The target is a bacterial PilT protein domain protein: MESMIAIDTNIIVRFITKDDELQYQQSLELFKNKNIFIPDTVILECEWVLRFAYKFKPLEICQAFRKVFGLPNVYLTN
The starting binder is a nanobody, a single antibody domain: QVQLVETGGGLVQPGGSLRLSCTASGFTSSNKPSTWYRQAPGKQRELVAVISSSDGSTNYTDSVRGRFTISRDNTKNMVYLQMNSLKPEDTAVYYCNVSLNDSWGQGTQVTVSS

A model of the two together, with the target as the first chain:
């Protein structure tokens, strides 16, 4: 098994929002090439940032999370 | 390369006030949100405040709502956190973040102690 990394809120937000193309491509490479652990606190931070900082609607947040958490190399906490 | 420098921390008595500043260089932050986080010893980092890039609206974690105010000066690439009615529970290292930043600054220590 390749090494697992815990990722930060900013990496997830860049991946979802694509608000900078270079940073998006960097985050995409992590999601493609690494086993990714997402802590509960990071999930809560992401929802907060997407809703209040980027003004995502609840459905948009759900859709974004479904895409990220549905990846085979992404692992969530209990 | 983006550089973040947090300043304004210090030792203060309960009930006191501090104003934190964050200077960002190496990019414009006018179209990106800005956030403040904090991390107390032995605890996980927590999000404290956010200011939206789109409409300038703000939001806060419940423990600081009504006491802390985030603001931004896009012409100076500065983000501020005004902290009033400080409590011992606010003791932490405070970090600013703009959404384009791959790294964190050194932070600024806030200690609230009698």
């Amino acid at each position: 098994m390749e090494s697992m990394i815990a990722i930060d809120t900013n990496i997830i937000v860049r991946f979802i929002t694509k608000d900078d193309e270079l940073q998006y491509q960097q985050s995409l490479e992590l999601f493609k090439n690494k086993n990714i652990f997402i802590p509960d606190t990071v999930i809560l931070e992401c929802e907060w940032v997407l809703r209040f900082a980027y003004k995502f609607k609840p459905l948009e947040i759900c859709q974004a999370f479904r895409k990220v958490f549905g990846l085979p190399n992404v692992y969530l906490t209990n | 390369q983006v550089q973040l420098v947090e300043t304004g921390g210090g030792l203060v008595q309960p009930g006191g006030s501090l104003r934190l500043s964050c200077t960002a260089s190496g990019f414009t932050s006018s179209n990106k949100p800005s956030t403040w986080y904090r991390q107390a010893p032995g605890k996980q980092r927590e999000l404290v405040a956010v200011i939206s890039s789109s409409d300038g609206s703000t939001n806060y974690t419940d423990s600081v709502r009504g006491r802390f105010t985030i603001s931004r000066d896009n012409t100076k690439n500065m983000v501020y956190l005004q902290m009033n009615s400080l409590k011992p529970e606010d003791t932490a290292v405070y970090y600013c973040n703009v959404s384009l930043n791959d790294s964190w600054g050194q932070g600024t220590q806030v200690t609230v102690s009698s």

Residues are numbered straight along each chain as shown. Everything here, from the structures to the effects of each change, was computed; no binding was measured.

The site is mostly helical, with polar and charged residues (Asp8, Asn10, Arg14, Glu45, Lys55) around a greasy patch of Val13, Trp48, Val49, Phe52, Ala53 and Tyr54. In the starting model, the binder's Leu47 and Val50 lay on Trp48, its Asp55 paired with the target's Lys55, its Arg45 with Asp8 and Glu45, and its Asp102 with Arg14. Each round changed one or more binder residues and was compared with the baseline, the best design so far.

The first round made Pro33→Ala/Ser53→Leu. Pro33, in CDR1, rested on the target's Ala53 and Tyr54; Ser53, in CDR2, only grazed Ala53. Against the baseline, the variant's predicted affinity for the target was higher, so it became the new baseline. The binder shifted in the model. Ala33 now met Phe52 and Ala53, perhaps because a smaller side chain allowed a closer fit, while Leu53 had no lasting contact. Arg45 lost its salt bridges, and Lys32 moved from Asp19 to Ala53. The two changes can't be separated.

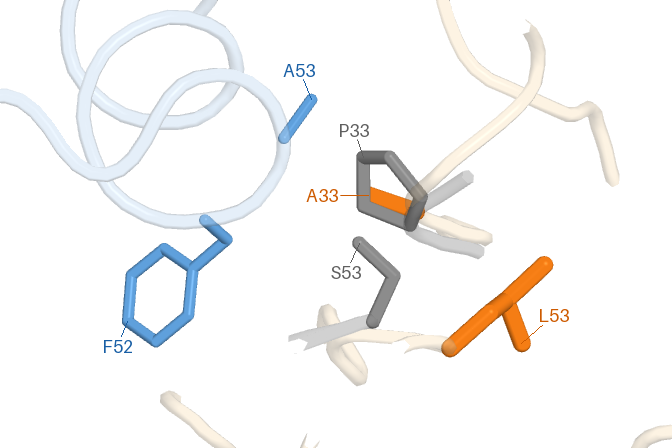
Pro33→Ala and Ser53→Leu near the target's Phe52 and Ala53, with the old binder laid onto the new pose; old side chains are gray, new ones orange and target residues blue. Each close-up shows one of several predicted models, with close polar atoms joined by dashes; some don't hold up in repeat predictions, and the text doesn't count them.

Next came Ser54→Asp/Asp55→Thr/Leu100→Arg. In CDR2, Ser54 sat at the edge of the target's Lys55 and Asp55 formed a salt bridge with it. In CDR3, Leu100 nestled against Val13, Arg14 and Tyr54, while its backbone hydrogen-bonded to Asn10. The variant's affinity was estimated to be far lower than the baseline's, which stayed in place. The model gave no dependable new contacts. Losing Asp55's negative charge and putting a positive one near Arg14 are both plausible causes.

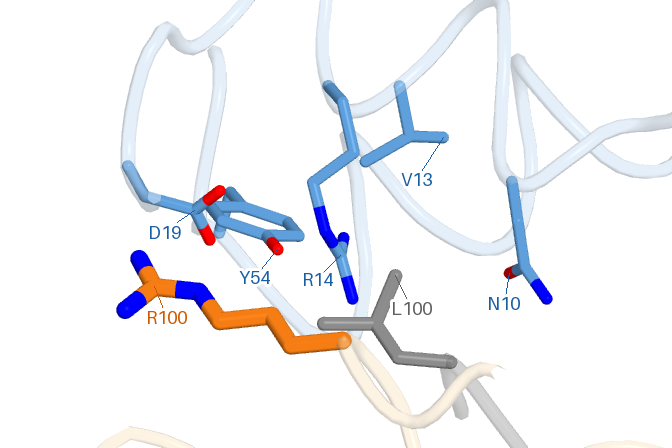
Leu100→Arg with the target's Asn10, Val13, Arg14, Asp19 and Tyr54.

The following round paired Lys32→Leu with Asp102→Thr. Lys32, in CDR1, lay against the target's Ala53, and Asp102, in CDR3, brushed Asn10. In the computational screen, the pair was predicted to weaken binding severely, and the baseline was kept. With no trustworthy placement for the variant, the contacts can't say which change did the harm.

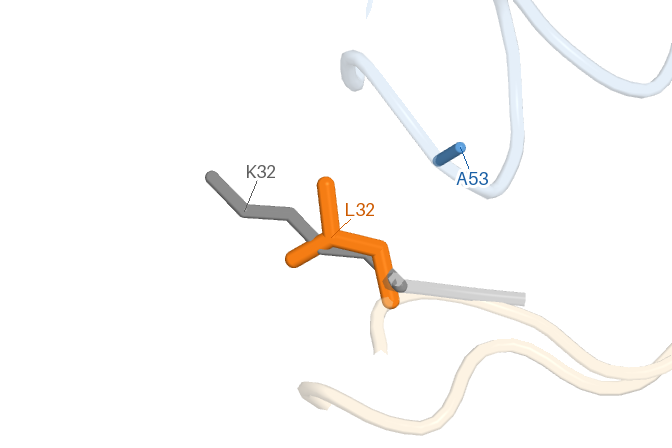
Lys32→Leu beside the target's Ala53, with the variant laid onto the earlier design's pose.

Thr58→Ser was a single change in CDR2, where Thr58 made only marginal contact with the target's Phe52. A quick pass suggested a predicted gain in binding, and Ser58 joined the baseline. Its own contact stayed just as marginal, though Ser99 in CDR3 now reached Val49. Serine is threonine without a methyl group, so a little extra room may have helped, but the contacts don't settle it.

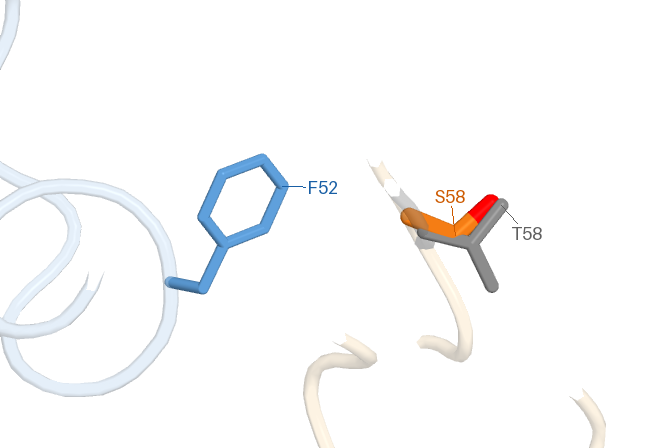
Thr58→Ser beside the target's Phe52.

Ser57→Tyr was also tried alone. Ser57, in CDR2, touched the target's Phe52 and hydrogen-bonded to Lys55. Following the change, the complex was predicted to be much less stable, and the baseline stood. No reliable pose emerged. A likely reason is size: a bulky ring had to fit where a tiny side chain had been.

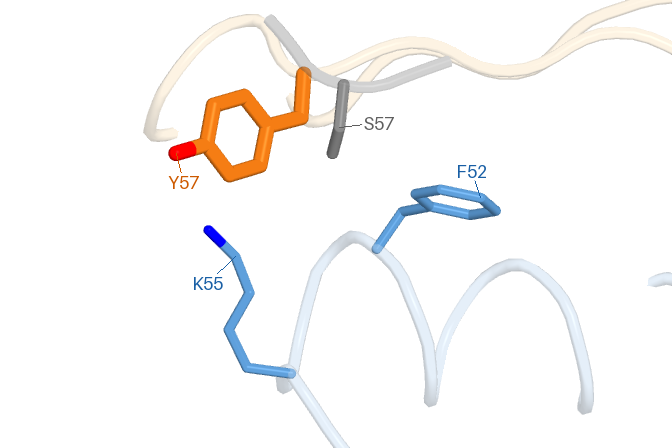
Ser57→Tyr with the target's Phe52 and Lys55.

Asn59→Leu tested another CDR2 position, where Asn59 lay against the target's Phe52. When the change was modeled, the complex was strongly destabilized by prediction, and the baseline was retained. The new contacts couldn't be resolved. Leucine is about as large as asparagine, so the loss of the polar amide is a better suspect than size.

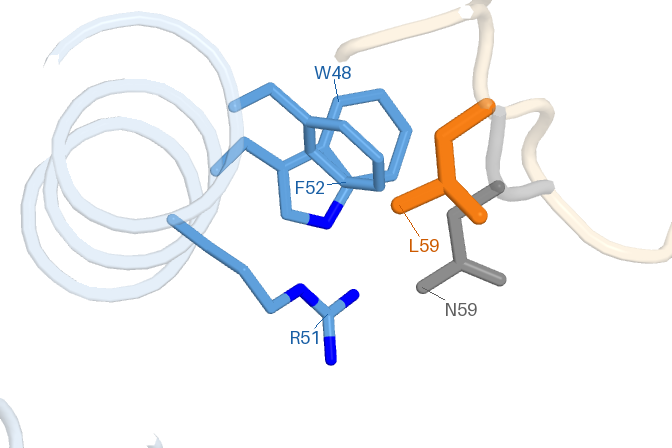
Asn59→Leu with the target's Trp48, Arg51 and Phe52.

Val50→Phe/Leu100→Trp enlarged two greasy side chains. Val50, in CDR2, sat on the target's Trp48 and Phe52; Leu100 touched Asn10, Val13 and Tyr54 and kept its backbone hydrogen bond to Asn10. Against the baseline, the variant's predicted affinity was far lower, so nothing was carried forward. The interface couldn't be placed with confidence. Both replacements are greasy, which points to crowding, from either or both.

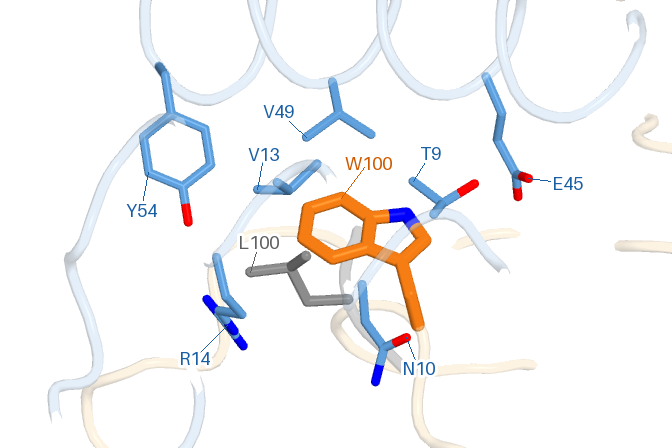
Leu100→Trp with the target's Thr9, Asn10, Val13, Arg14, Glu45, Val49 and Tyr54.

Thr35→Val changed a CDR1 residue resting on the target's Trp48. The variant's affinity was estimated to be close to the baseline's, and the baseline was left as it was. Val35 kept the Trp48 contact, which fits the two side chains' similar size. Elsewhere, Asp102 lost its hydrogen bond to Asn10 but also its closeness to the like-charged Asp8.

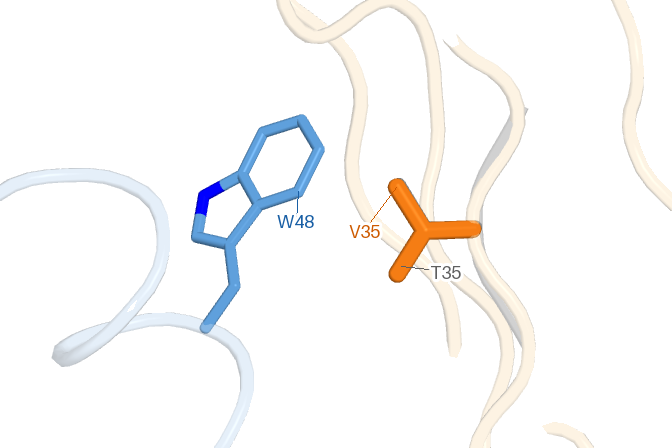
Thr35→Val beside the target's Trp48.

Ser52→Asp/Leu100→Phe came next. Ser52, in CDR2, had its side chain hydrogen-bonded to the backbone of the target's Phe52 and to Lys55; Leu100 held its place by Asn10, Val13 and Tyr54. In the computational screen, the pair was predicted to weaken binding greatly, and the baseline remained. The model offered no clear pose. Aspartate's opposite charge to Lys55 evidently didn't rescue the pair, but neither change can be blamed alone.

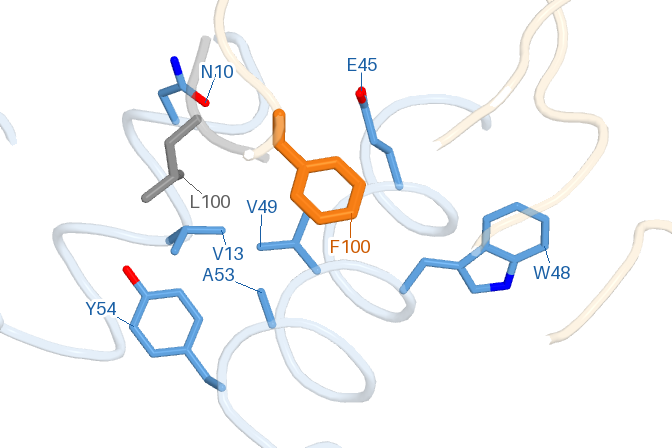
Leu100→Phe with the target's Asn10, Val13, Glu45, Trp48, Val49, Ala53 and Tyr54, with the variant laid onto the earlier design's pose.

Ser52→Asn/Ser57→Tyr altered two serines that both touched the target's Phe52 and hydrogen-bonded to Lys55. A quick pass pointed to a large predicted loss of binding, and the baseline held. Here the contacts were visible: Asn52 hydrogen-bonded to the backbone of Ala53 instead, and Tyr57 lay on Phe52 and Lys55. Meanwhile Ala33 lost Phe52, Thr35 lost Trp48 and Ser99 lost Val49. The bulkier pair may have pushed neighboring residues out of place.

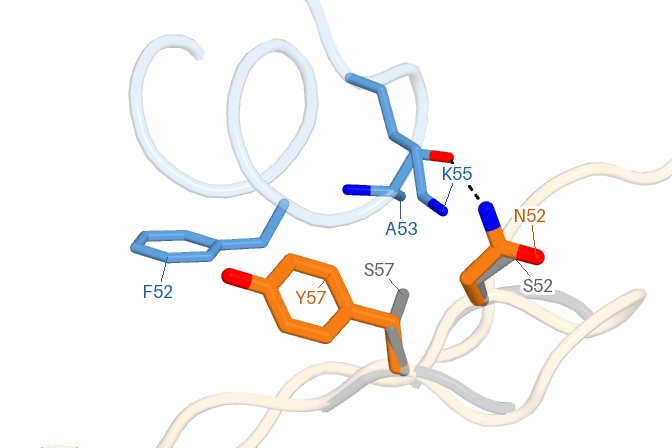
Ser52→Asn and Ser57→Tyr with the target's Phe52, Ala53 and Lys55, with the old binder laid onto the new pose.

Val50→Met/Ser58→Trp/Leu100→Gln touched three positions: Val50 on the target's Trp48 and Phe52, Ser58 at the fringe of Phe52, and Leu100 by Asn10, Val13 and Tyr54. Following these changes, the complex was predicted to be far less stable, and the baseline didn't move. Met50 gained Val49, but Trp58 added little, Gln100 lost Val13 and Tyr54, and Ala33 let go of the target. A polar glutamine suits a greasy pocket poorly, which may be part of the cause.

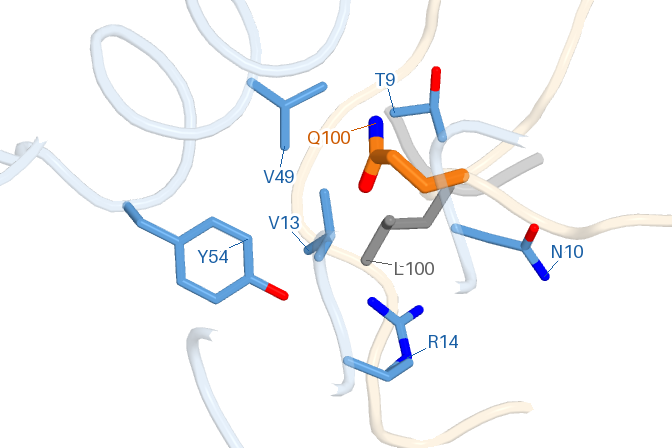
Leu100→Gln with the target's Thr9, Asn10, Val13, Arg14, Val49 and Tyr54.

Ser52→Val/Asn59→Met replaced two polar CDR2 residues: Ser52, with its hydrogen bonds to Phe52's backbone and Lys55, and Asn59, against Phe52. When modeled, the complex was heavily destabilized by prediction, and the baseline was kept. No firm contacts could be read. Valine can't make Ser52's side-chain hydrogen bonds, a probable contributor alongside the lost amide at 59.

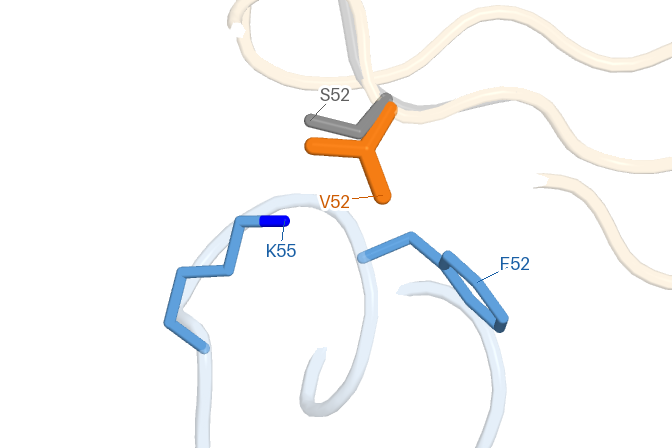
Ser52→Val with the target's Phe52 and Lys55, with the variant laid onto the earlier design's pose.

Ala33→Ser/Ser58→Ala/Asn59→Ser made three small swaps. Ala33 sat on the target's Phe52 and Ala53, Ser58 skimmed Phe52, and Asn59 lay against Phe52. Against the baseline, the variant's predicted affinity was much lower, and none of the three was adopted. The pose was too uncertain to interpret. Serine at 59 is polar but shorter than asparagine, so lost reach is possible, though the other changes may share the blame.

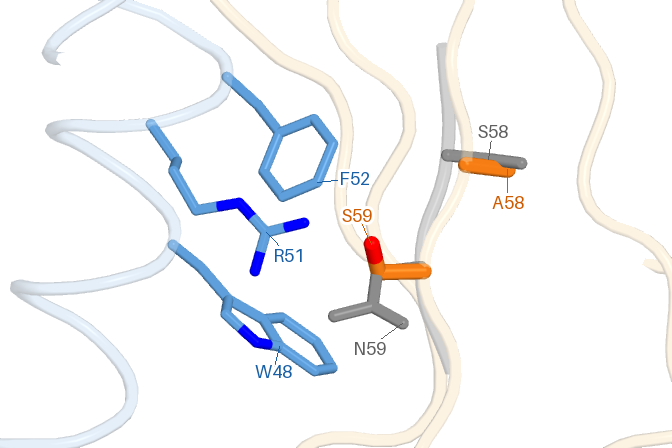
Asn59→Ser and Ser58→Ala with the target's Trp48, Arg51 and Phe52, with the variant laid onto the earlier design's pose.

Ser52→Ala/Ser57→Asn returned to the two serines that held the target's Phe52 and Lys55. The variant's affinity was estimated to be far lower than the baseline's, which survived. Ala52 touched only Ala53, and Asn57 barely met Phe52 and Lys55. Ser30 gained hydrogen bonds to Arg14, but Ala33 and Thr35 lost their contacts. The missing hydrogen bonds to Phe52's backbone and Lys55 probably mattered.

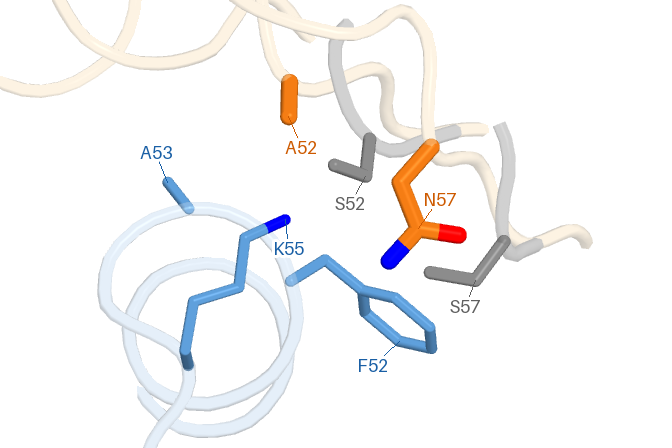
Ser52→Ala and Ser57→Asn with the target's Phe52, Ala53 and Lys55.

Lys32→Arg/Ala33→Phe/Ser99→Asn covered CDR1 and CDR3. Lys32 lay on the target's Ala53, Ala33 on Phe52 and Ala53, and Ser99 on Val49. In the computational screen, the trio was predicted to weaken binding sharply, and the baseline stayed. Arg32 formed a salt bridge with Asp19, Phe33 covered Val49, Ala53 and Tyr54, and Asn99's backbone bonded to Arg14. Yet the binder shifted, and Thr35 lost Trp48 while Tyr37 lost its hydrogen bond to Glu45. The large ring at 33 may have forced the shift.

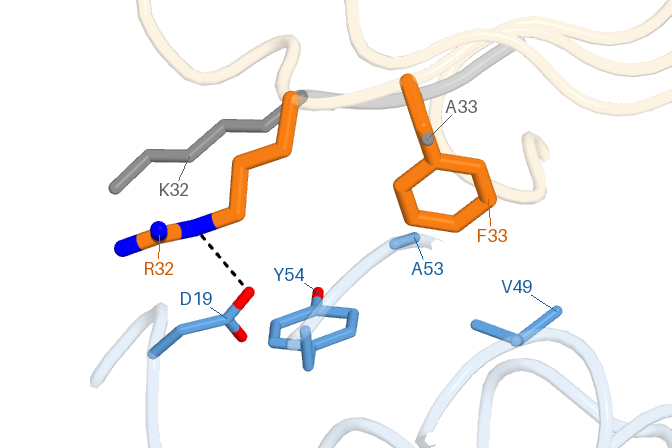
Lys32→Arg and Ala33→Phe with the target's Asp19, Val49, Ala53 and Tyr54, with the old binder laid onto the new pose.

Lys32→Val changed only the CDR1 lysine resting on the target's Ala53. A quick pass indicated a large predicted loss of binding, and the baseline was unchanged. The new contacts were unclear. Valine is shorter and uncharged, and either difference could explain the drop.

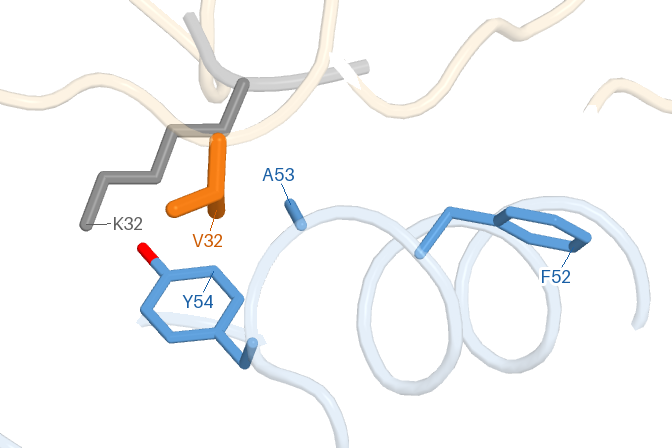
Lys32→Val with the target's Phe52, Ala53 and Tyr54.

Asn59→Val/Leu100→Asn changed Asn59, against the target's Phe52, and Leu100, beside Asn10, Val13 and Tyr54. Following the swap, the complex was predicted to be far less stable, and the baseline persisted. No settled pose appeared. The pair put a greasy residue in place of a polar one and a polar residue in place of a greasy one, a likely mismatch at one or both sites.

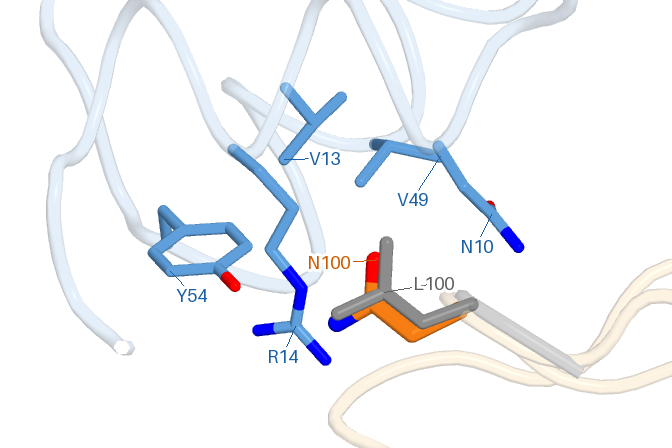
Leu100→Asn with the target's Asn10, Val13, Arg14, Val49 and Tyr54, with the variant laid onto the earlier design's pose.

Thr35→Met/Ser57→Lys/Asp102→Thr spanned all three loops. Thr35 rested on the target's Trp48; Ser57 touched Phe52 and hydrogen-bonded to Lys55; Asp102 hydrogen-bonded to Asn10 but sat near the like-charged Asp8. When modeled, the complex was stabilized by prediction, and all three changes entered the baseline. Lys57 kept Phe52 without the Lys55 hydrogen bond, Met35 and Thr102 made only light contact, and Leu100 gained Val49 while losing its backbone bond to Asn10. Removing the charge clash at Asp8 may have helped, but the three effects can't be separated.

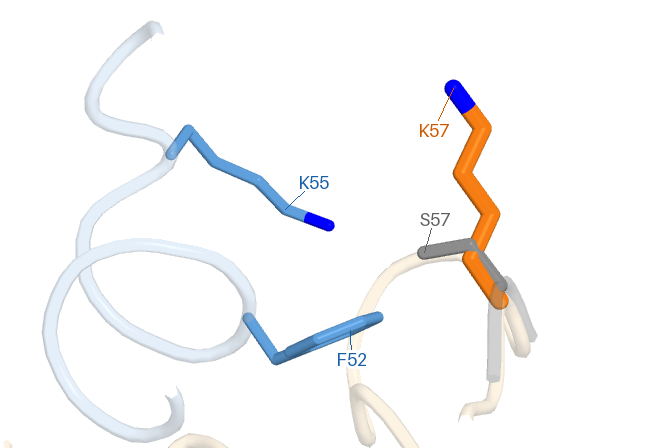
Ser57→Lys with the target's Phe52 and Lys55.

That baseline is the overall best, predicted to bind far better than the starting design: QVQLVETGGGLVQPGGSLRLSCTASGFTSSNKASMWYRQAPGKQRELVAVISLSDGKSNYTDSVRGRFTISRDNTKNMVYLQMNSLKPEDTAVYYCNVSLNTSWGQGTQVTVSS

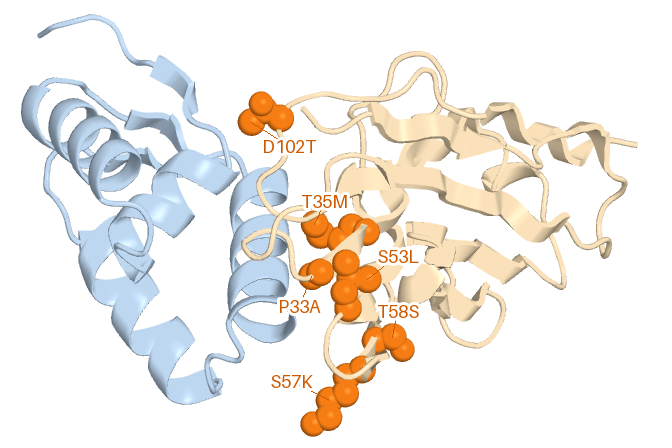
The whole final complex, with the target in pale blue, the binder in pale orange and the side chains that differ from the start as orange spheres.

What does this target want from a binder? The predictions favor a greasy core with polar support. Leu47, Val50 and Leu100 cover the patch from Leu44 and Trp48 to Val13 and Tyr54. Every substitute tried at 50 or 100, whether larger or polar, came with a large predicted loss, though always alongside other changes. A small alanine at 33 is favored over serine or phenylalanine, with the same caution.

Around that core, the predictions favor keeping Ser52 for its hydrogen bonds to Phe52's backbone and Lys55, and Asp55 for its salt bridge with Lys55, though neither was tested alone. The evidence is firmer for Asn59, where leucine alone was costly, and for Lys32, where valine alone was. At 57, tyrosine alone is best avoided, while lysine was accepted as part of a winning trio. Serine at 58 was a gain by itself.

Position 35 looks tolerant: valine changed little, and methionine came in with that same trio. Threonine at 102 avoids a negative charge near Asp8, but it fared well only in the trio and badly beside Lys32→Leu. Overall, the predictions favor medium-sized greasy side chains at the center, small or polar ones around Phe52 and Lys55, and caution with bulky aromatics.